Mutating a nanobody against a SiaC family protein

The target was a SiaC family regulatory phosphoprotein domain-containing protein from unclassified Bacteroidota.

Target sequence: MKPLIIEPTFDTPEIVLDKQKGHFSFSGRSMPENPKEFFNPIIEWIDSYMKNPLNETHVIFKLEYFNTVSSRRIMEILEQFSELLNSGNKIKIDWYYEENDLDMKKAGEEFSIIVGIPIETLIVN

Starting nanobody, numbered sequentially rather than by an antibody scheme: QVQLQESGGGLVQAGGSLRLSCAASGSDISSNAAGWYRQAPGKQREFVAISSETLIYYAGSVKGRFTISRDNAKNTVYLQMNSLEPEDTAVYYCNVKVSSELYWGQGTQVTVSA

Structure prediction before any mutation:
């Protein structure tokens, strides 16, 4: 399965989805001008990954900012990964926030409830 | 070490109402995200509602009929369910996010008869 690697821009996050290395990360700022064009390849990649996932999947979110449209897409991505629990695979989700960004911390906690999976909220350092 | 206990379930006719309660002990949950889920027989559990300091949000299937609320003095989260339909029949669970853990109650059965 080919990795999906998207370089960051000012308005779009870095994406690394690599099954062979077991590396799954989303970092930076997310306010894409065309959210559907940006997120559809990511969602499609994850759909393919779910057909033959690793026994353990560790996903890292290190987002500095995301707008409302991105919030919905992030929730979709988390819902996709949550299906690993239904198949007996392990999932670990780390949600990083800056110490002074309590809104980012709360967003991770809210996603955990909405999606119904444990999300560990961690201070960036 | 949060413990959650749901109550208020039961049998009700379609169009009726029930109020579920989720009482928390072991920690004050006033500032924590809390939610409701349900699971019908043979189906996956389904998100119903969330309440946090900044957000109240509902699943589309219950929006306008269900209301999540809190009484922080009683450390309790509620789900007011109006205009109940047979499709709402399920075991209802509350959950609370405390640190990295999700805590779940044991559930309360809601049965809506035609």
């Amino acid at each position: 399965m080919k990795p999906l690697i998207i370089e960051p821009t000012f308005d779009t996050p870095e994406i690394v989805l690599d099954k062979q290395k077991g590396h799954f990360s989303f970092s930076g700022r997310s306010m894409p001008e065309n959210p559907k064009e940006f997120f559809n390849p990511i969602i499609e990649w994850i759909d393919s990954y779910m057909k033959n996932p690793l026994n353990e999947t560790h996903v890292i979110f290190k987002l500095e900012y995301f707008n409302t449209v991105s919030s919905r897409r992030i929730m979709e991505i988390l819902e996709q990964f949550s299906e690993l629990l239904n198949s007996g695979n392990k999932i670990k989700i780390d949600w990083y926030y800056e110490e002074n960004d309590l809104d980012m911390k709360k967003a991770g906690e809210e996603f955990s409830i909405i999606v119904g999976i444990p999300i560990e909220t961690l201070i960036v350092n | 070490q949060v413990q959650l206990q749901e109550s208020g379930g039961g049998l009700v006719q379609a169009g009726g109402s029930l109020r579920l309660s989720c009482a928390a002990s072991g920690s004050d949950i006033s500032s924590n995200a809390a939610g409701w889920y349900r699971q019908a027989p043979g189906k996956q559990r389904e998100f119903v509602a969330i309440s946090s300091e900044t957000l109240i949000y509902y699943a589309g299937s219950v929006k306008g009929r269900f209301t999540i609320s809190r009484d922080n003095a009683k450390n309790t989260v509620y789900l007011q369910m109006n205009s109940l339909e047979p499709e709402d029949t399920a075991v209802y669970y509350c959950n609370v996010k405390v640190s990295s853990e999700l805590y779940w109650g044991q559930g309360t059965q809601v049965t809506v008869s035609a």

All structures and binding outcomes here were computed, not measured.

1. Mutating the binder's asparagine 95 to glutamine, in CDR3, resulted in a predicted loss of binding. The mutation kept the amide and lengthened the side chain by one carbon. Neither this design nor the starting one could be placed reliably on the target, so no contacts explained the difference. The starting design remained the baseline.

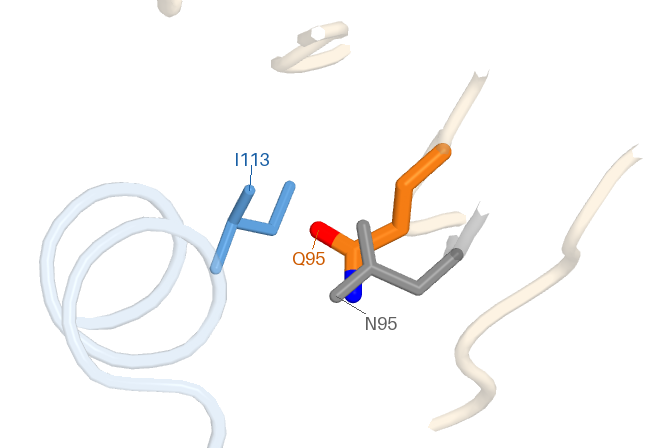
Asparagine 95 to glutamine near target Ile113, with the old side chain in gray, the new one in orange and the target in blue. The close-ups each come from a single predicted structure, whose polar contacts are dashed; the text counts only contacts that most of the models share.

2. For isoleucine 50 to leucine, in CDR2, the predicted binding verdict was favorable. The binder now settled into a credible pose, with Leu50 against Glu110, Ile113 and Ile114 on a target helix. The two side chains are similar in size and hydrophobicity but branch at different carbons, so shape probably made the difference. This design became the baseline.

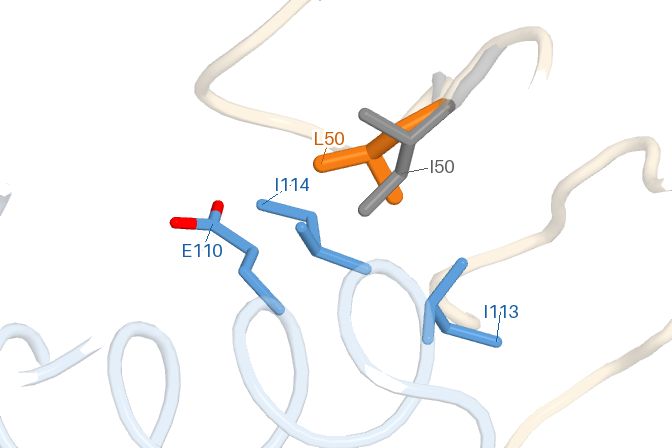
Isoleucine 50 to leucine, with target Glu110, Ile113 and Ile114.

3. The design carrying glutamate 53 to proline, in CDR2, was predicted to bind less strongly than the baseline. Glu53 had formed a salt bridge with target Lys106, and with proline the pose became uncertain. Losing the charge, restricting the loop's backbone, or both could have been responsible. Glu53 was kept.

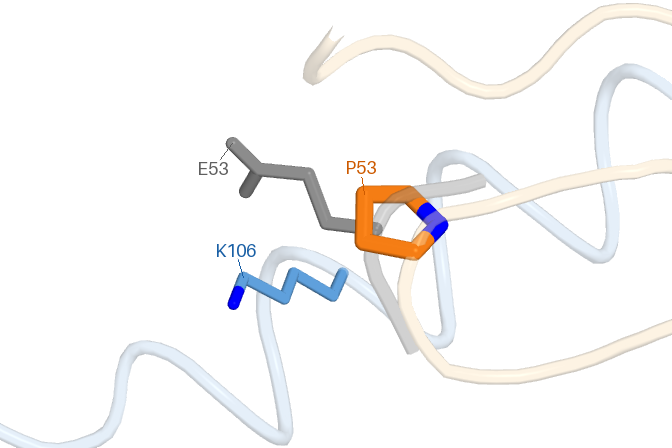
Glutamate 53 to proline, with target Lys106.

4. Leucine 50 to asparagine made predicted binding much weaker. Leu50 had rested on target Glu110, Ile113 and Ile114, whereas the new design had no dependable placement. A polar amide was presumably a poor partner for the target's isoleucines. Together with design 2, this suggested that the position needed both hydrophobicity and a particular shape. Leu50 stayed.

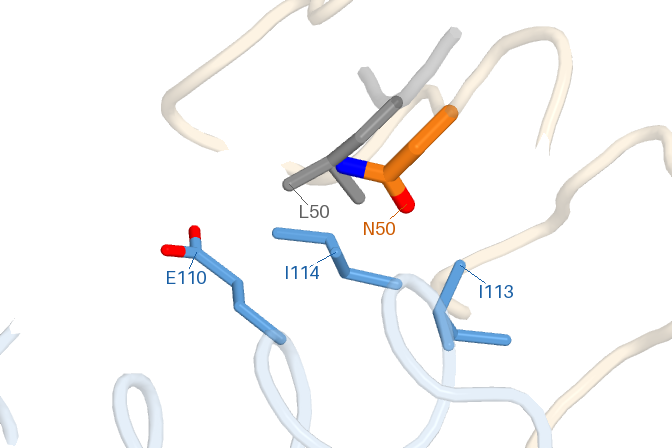
Leucine 50 to asparagine, with target Glu110, Ile113 and Ile114.

5. Against the target, lysine 97 to arginine, in CDR3, made for a much better predicted binder. Lys97 had lain against target Glu109, Ser112, Ile113 and Ile119 and hydrogen-bonded to the Ile119 backbone. Arg97 kept that bond and the packing with Glu109 and Ile113, and added a salt bridge to Glu109 and a hydrogen bond to target Thr121. Its broad guanidinium group probably helped by engaging helix and strand at once. This design became the baseline.

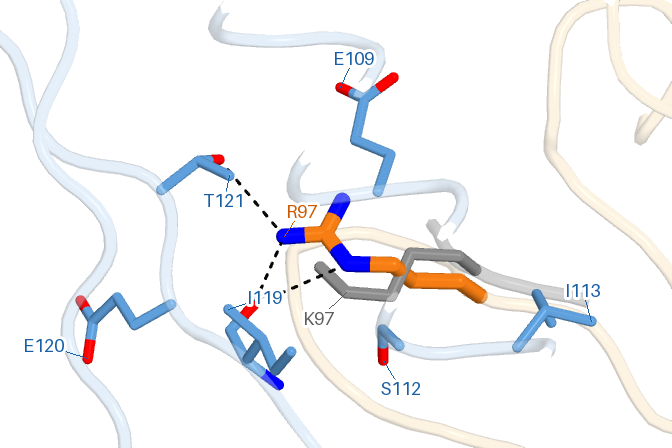
Lysine 97 to arginine, with target residues including Glu109, Ile113, Ile119 and Thr121.

6. When the binder took on serine 100 to alanine, in CDR3, the result was essentially no change in predicted binding. Both residues sat against target Glu120, which suggested that the serine hydroxyl contributed little in this baseline. The mutation was not carried forward.

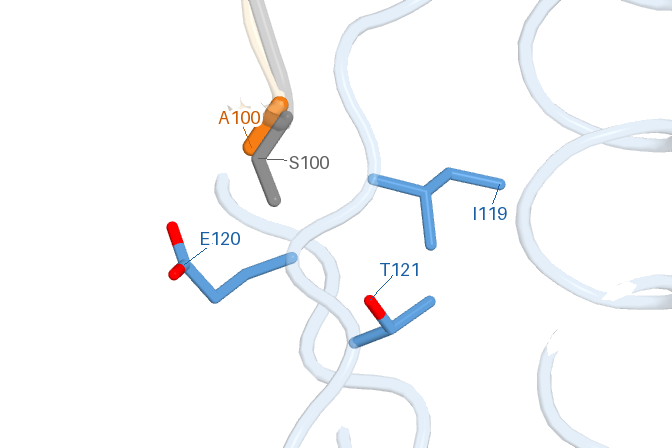
Serine 100 to alanine, with target Ile119, Glu120 and Thr121.

7. For leucine 102 to alanine, in CDR3, the computed verdict was strongly unfavorable. Leu102 had covered Gly116, Ile117 and Pro118 in the loop following the target helix, and the alanine design could not be positioned with confidence. A methyl group was probably too small to cover this nonpolar surface. Leu102 was retained.

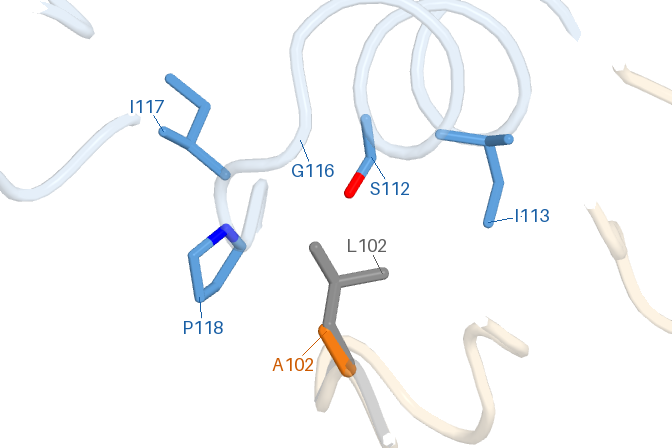
Leucine 102 to alanine, laid onto the baseline pose, with target Ser112, Ile113, Gly116, Ile117 and Pro118.

8. With arginine 97 to tyrosine, the nanobody was predicted to bind more strongly than the baseline. Tyr97 gave up the salt bridge to target Glu109 and the bond to Thr121, but lay against target Glu109, Ser112 and Ile113 and still hydrogen-bonded to the Ile119 backbone. Elsewhere, binder Ser100 gained a hydrogen bond to the target's Thr121 backbone and binder Leu102 gained contact with target Ser112, while binder Ala33 lost its packing against target Ile113. The ring's fit and these neighboring adjustments apparently outweighed the losses. This design became the baseline.

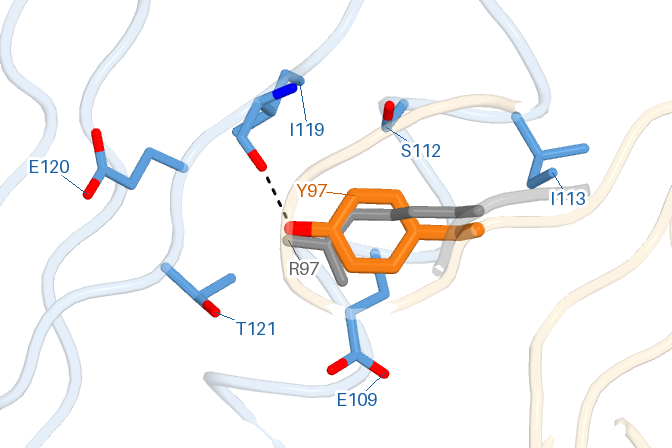
Arginine 97 to tyrosine, with target residues including Glu109, Ser112, Ile113 and Ile119.

9. Tyrosine 57 to arginine, in CDR2, made modelled binding weaker. Tyr57 had contacted target Met75 and Ile114, whereas Arg57 kept only Ile114. An aromatic ring likely suited this hydrophobic patch better than a flexible, charged chain. Tyr57 was kept.

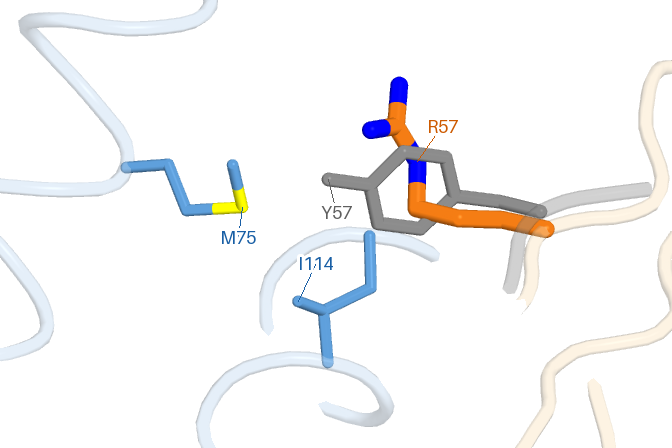
Tyrosine 57 to arginine, with target Met75 and Ile114.

10. Leucine 102 to tyrosine made for a much worse predicted binder. Leu102 had nestled among target Ser112, Ile113, Gly116, Ile117 and Pro118, and with tyrosine no reliable pose emerged. Since alanine had also fared badly, the site seemed to need a side chain of intermediate size. The baseline was unchanged.

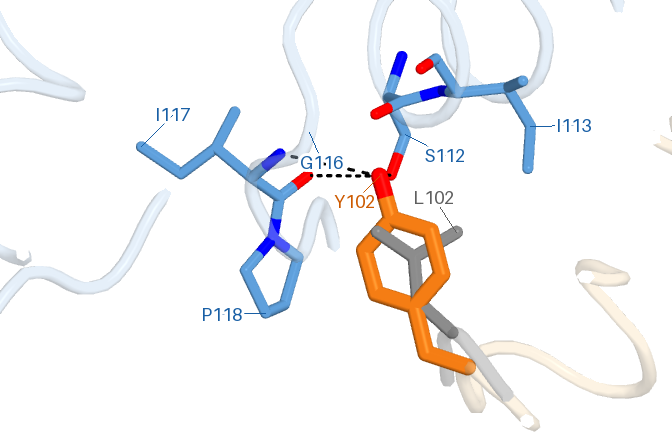
Leucine 102 to tyrosine, with target Ser112, Ile113, Gly116, Ile117 and Pro118.

11. Giving the binder leucine 55 to valine, in CDR2, left predicted binding about the same. Either side chain leaned on target Glu110, so leucine's extra reach appeared unnecessary for this contact. The baseline kept Leu55.

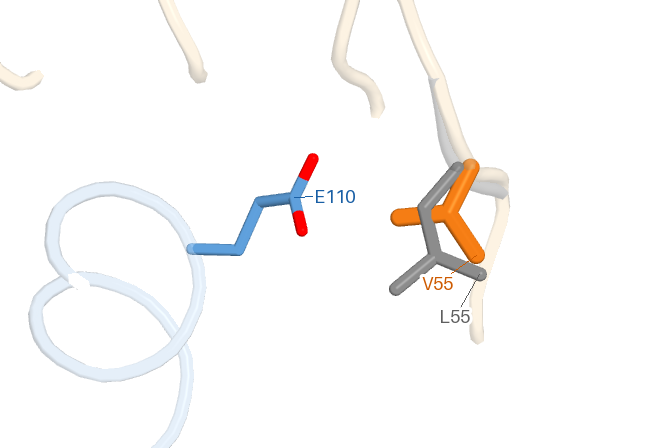
Leucine 55 to valine, with target Glu110.

12. For serine 100 to arginine, the predicted verdict was unfavorable. Arg100 stayed against target Glu120 and formed a salt bridge with it, but lost the hydrogen bond to the target's Thr121 backbone that had appeared in design 8. A charge pair carries costs in desolvation and side-chain freedom, and this one may not have repaid the lost bond. Ser100 stayed.

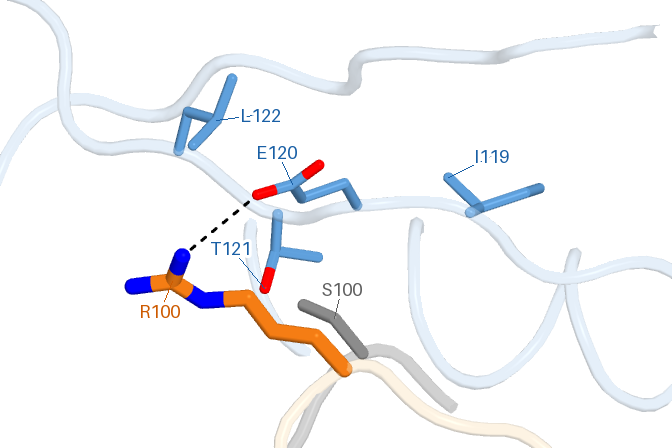
Serine 100 to arginine, with target Ile119, Glu120, Thr121 and Leu122.

13. The design with glycine 35 to leucine, in CDR1, was predicted to bind far less strongly than the baseline. Gly35 had only grazed target Ile113, yet replacing it left the pose unresolved. Glycine may have left room for that isoleucine, or a large side chain may have disturbed the nanobody's own packing. Gly35 was retained.

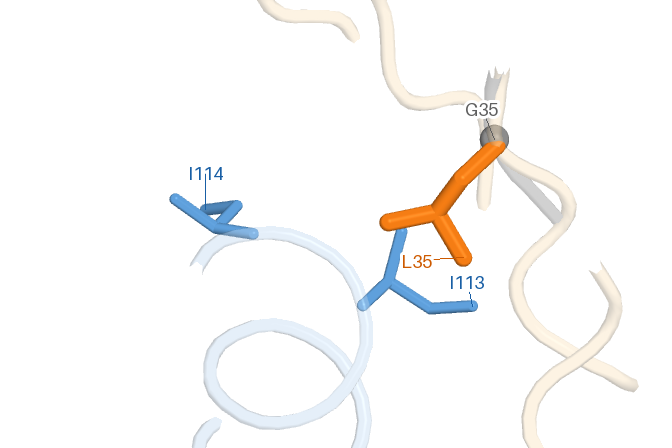
Glycine 35 to leucine, laid onto the baseline pose, with target Ile113 and Ile114.

14. Tyrosine 97 to leucine made computed binding much weaker. Leu97 still met target Glu109, Ser112 and Ile113, but the hydrogen bond to the Ile119 backbone was gone. The neighboring changes of design 8 also reversed: binder Ser100 lost its bond to target Thr121, binder Leu102 lost target Ser112, and binder Ala33 regained target Ile113. Lysine, arginine and tyrosine all offered a hydrogen-bond donor at the tip of a long side chain, and leucine's lack of one was a likely cause. Tyr97 stayed.

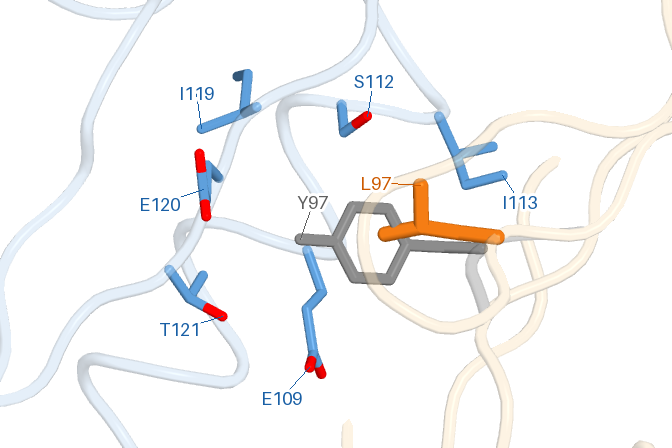
Tyrosine 97 to leucine, with target residues including Glu109, Ser112, Ile113 and Ile119.

15. Against the target, glycine 35 to arginine made for a far worse predicted binder. Where glycine had sat lightly beside target Ile113, arginine gave no trustworthy pose. A hydrophobic and a charged replacement had now fared alike, pointing to bulk as the probable problem. The baseline stood.

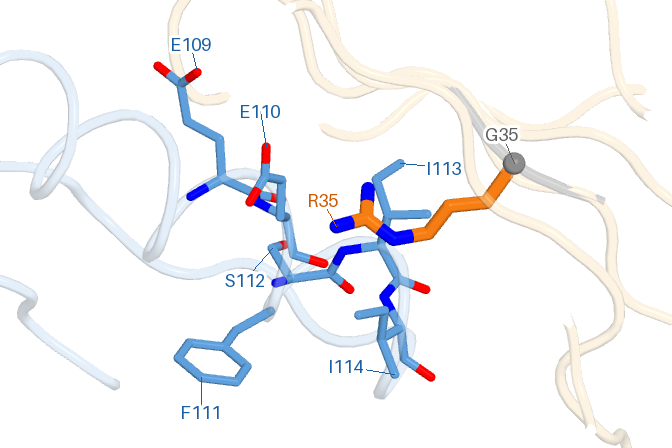
Glycine 35 to arginine, laid onto the baseline pose, with target Glu109 through Ile114.

16. When the binder took on leucine 102 to valine, the result was a large predicted loss of binding. Leucine had fitted closely against target Ser112, Ile113 and the loop from Gly116 to Pro118, while valine merely brushed Ser112, Ile113 and Ile117. Hydrophobicity seemed insufficient without leucine's reach, although the same substitution had been tolerated at binder position 55. Leu102 was kept.

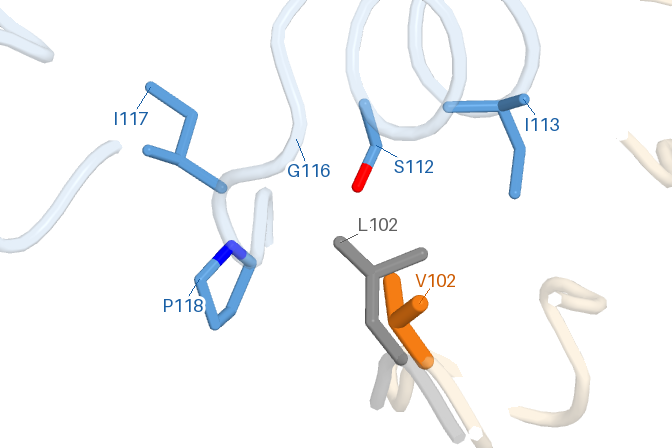
Leucine 102 to valine, with target Ser112, Ile113, Gly116, Ile117 and Pro118.

17. For alanine 33 to arginine, in CDR1, the computed verdict was strongly unfavorable. Ala33 had made only glancing contact with target Glu109 and Ile113, and the arginine design could not be placed reliably. Despite the nearby negative charge, there was probably too little room beside the helix for so long a side chain. Ala33 was kept.

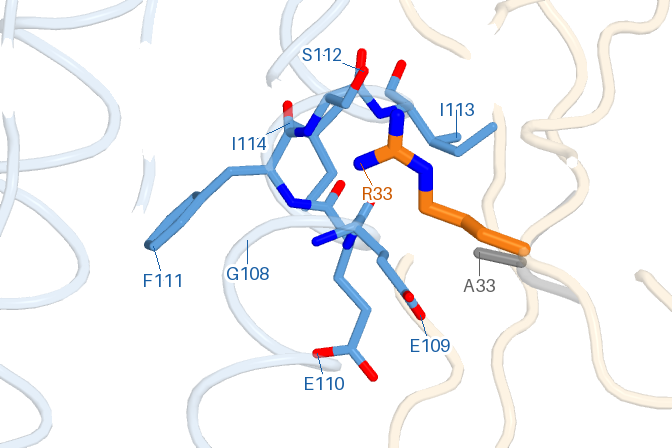
Alanine 33 to arginine, laid onto the baseline pose, with target Gly108 through Ile114.

The best design overall was design 8, which was predicted to bind far better than the start and had a confidently modelled interface. Its net mutations were isoleucine 50 to leucine and lysine 97 to tyrosine.

Final sequence: QVQLQESGGGLVQAGGSLRLSCAASGSDISSNAAGWYRQAPGKQREFVALSSETLIYYAGSVKGRFTISRDNAKNTVYLQMNSLEPEDTAVYYCNVYVSSELYWGQGTQVTVSA

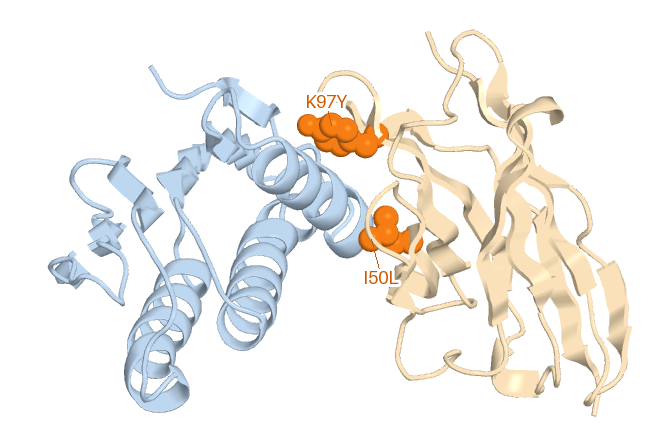
The final complex, with the target in pale blue, the binder in pale orange, and the mutated side chains Leu50 and Tyr97 as orange spheres.

The predictions favored a binder that covered the target helix around Ile113 and Ile114 and reached across the following loop to the strand. At binder position 50, they favored leucine over its isomer or a polar amide. At position 97, they favored a long side chain that could lie along the helix and hydrogen-bond to the target's Ile119 backbone, with tyrosine the best tried. Position 102 called for leucine's size and shape against the target loop, and position 57 for tyrosine over arginine beside target Met75 and Ile114. Among polar contacts, they supported keeping binder Glu53 opposite target Lys106 and binder Ser100 by the target's Thr121 backbone.

Other parts of the modelled interface were never mutated, so their preferences remained untested. Binder Ser52 and Thr54 hydrogen-bonded to target Glu110. In the binder's framework, Tyr37 bonded to the target backbone at Ile113, Ile114 and Gly116, Phe47 lay against target Ile114, and Trp104 against target Gly116.

The predictions argued against bulky residues at binder positions 33 and 35, proline at 53, a purely hydrophobic side chain at 97, and smaller or larger replacements at 102. Nor did they reward salt bridges for their own sake: at both 97 and 100, an uncharged residue with a backbone hydrogen bond was favored over an arginine that formed one.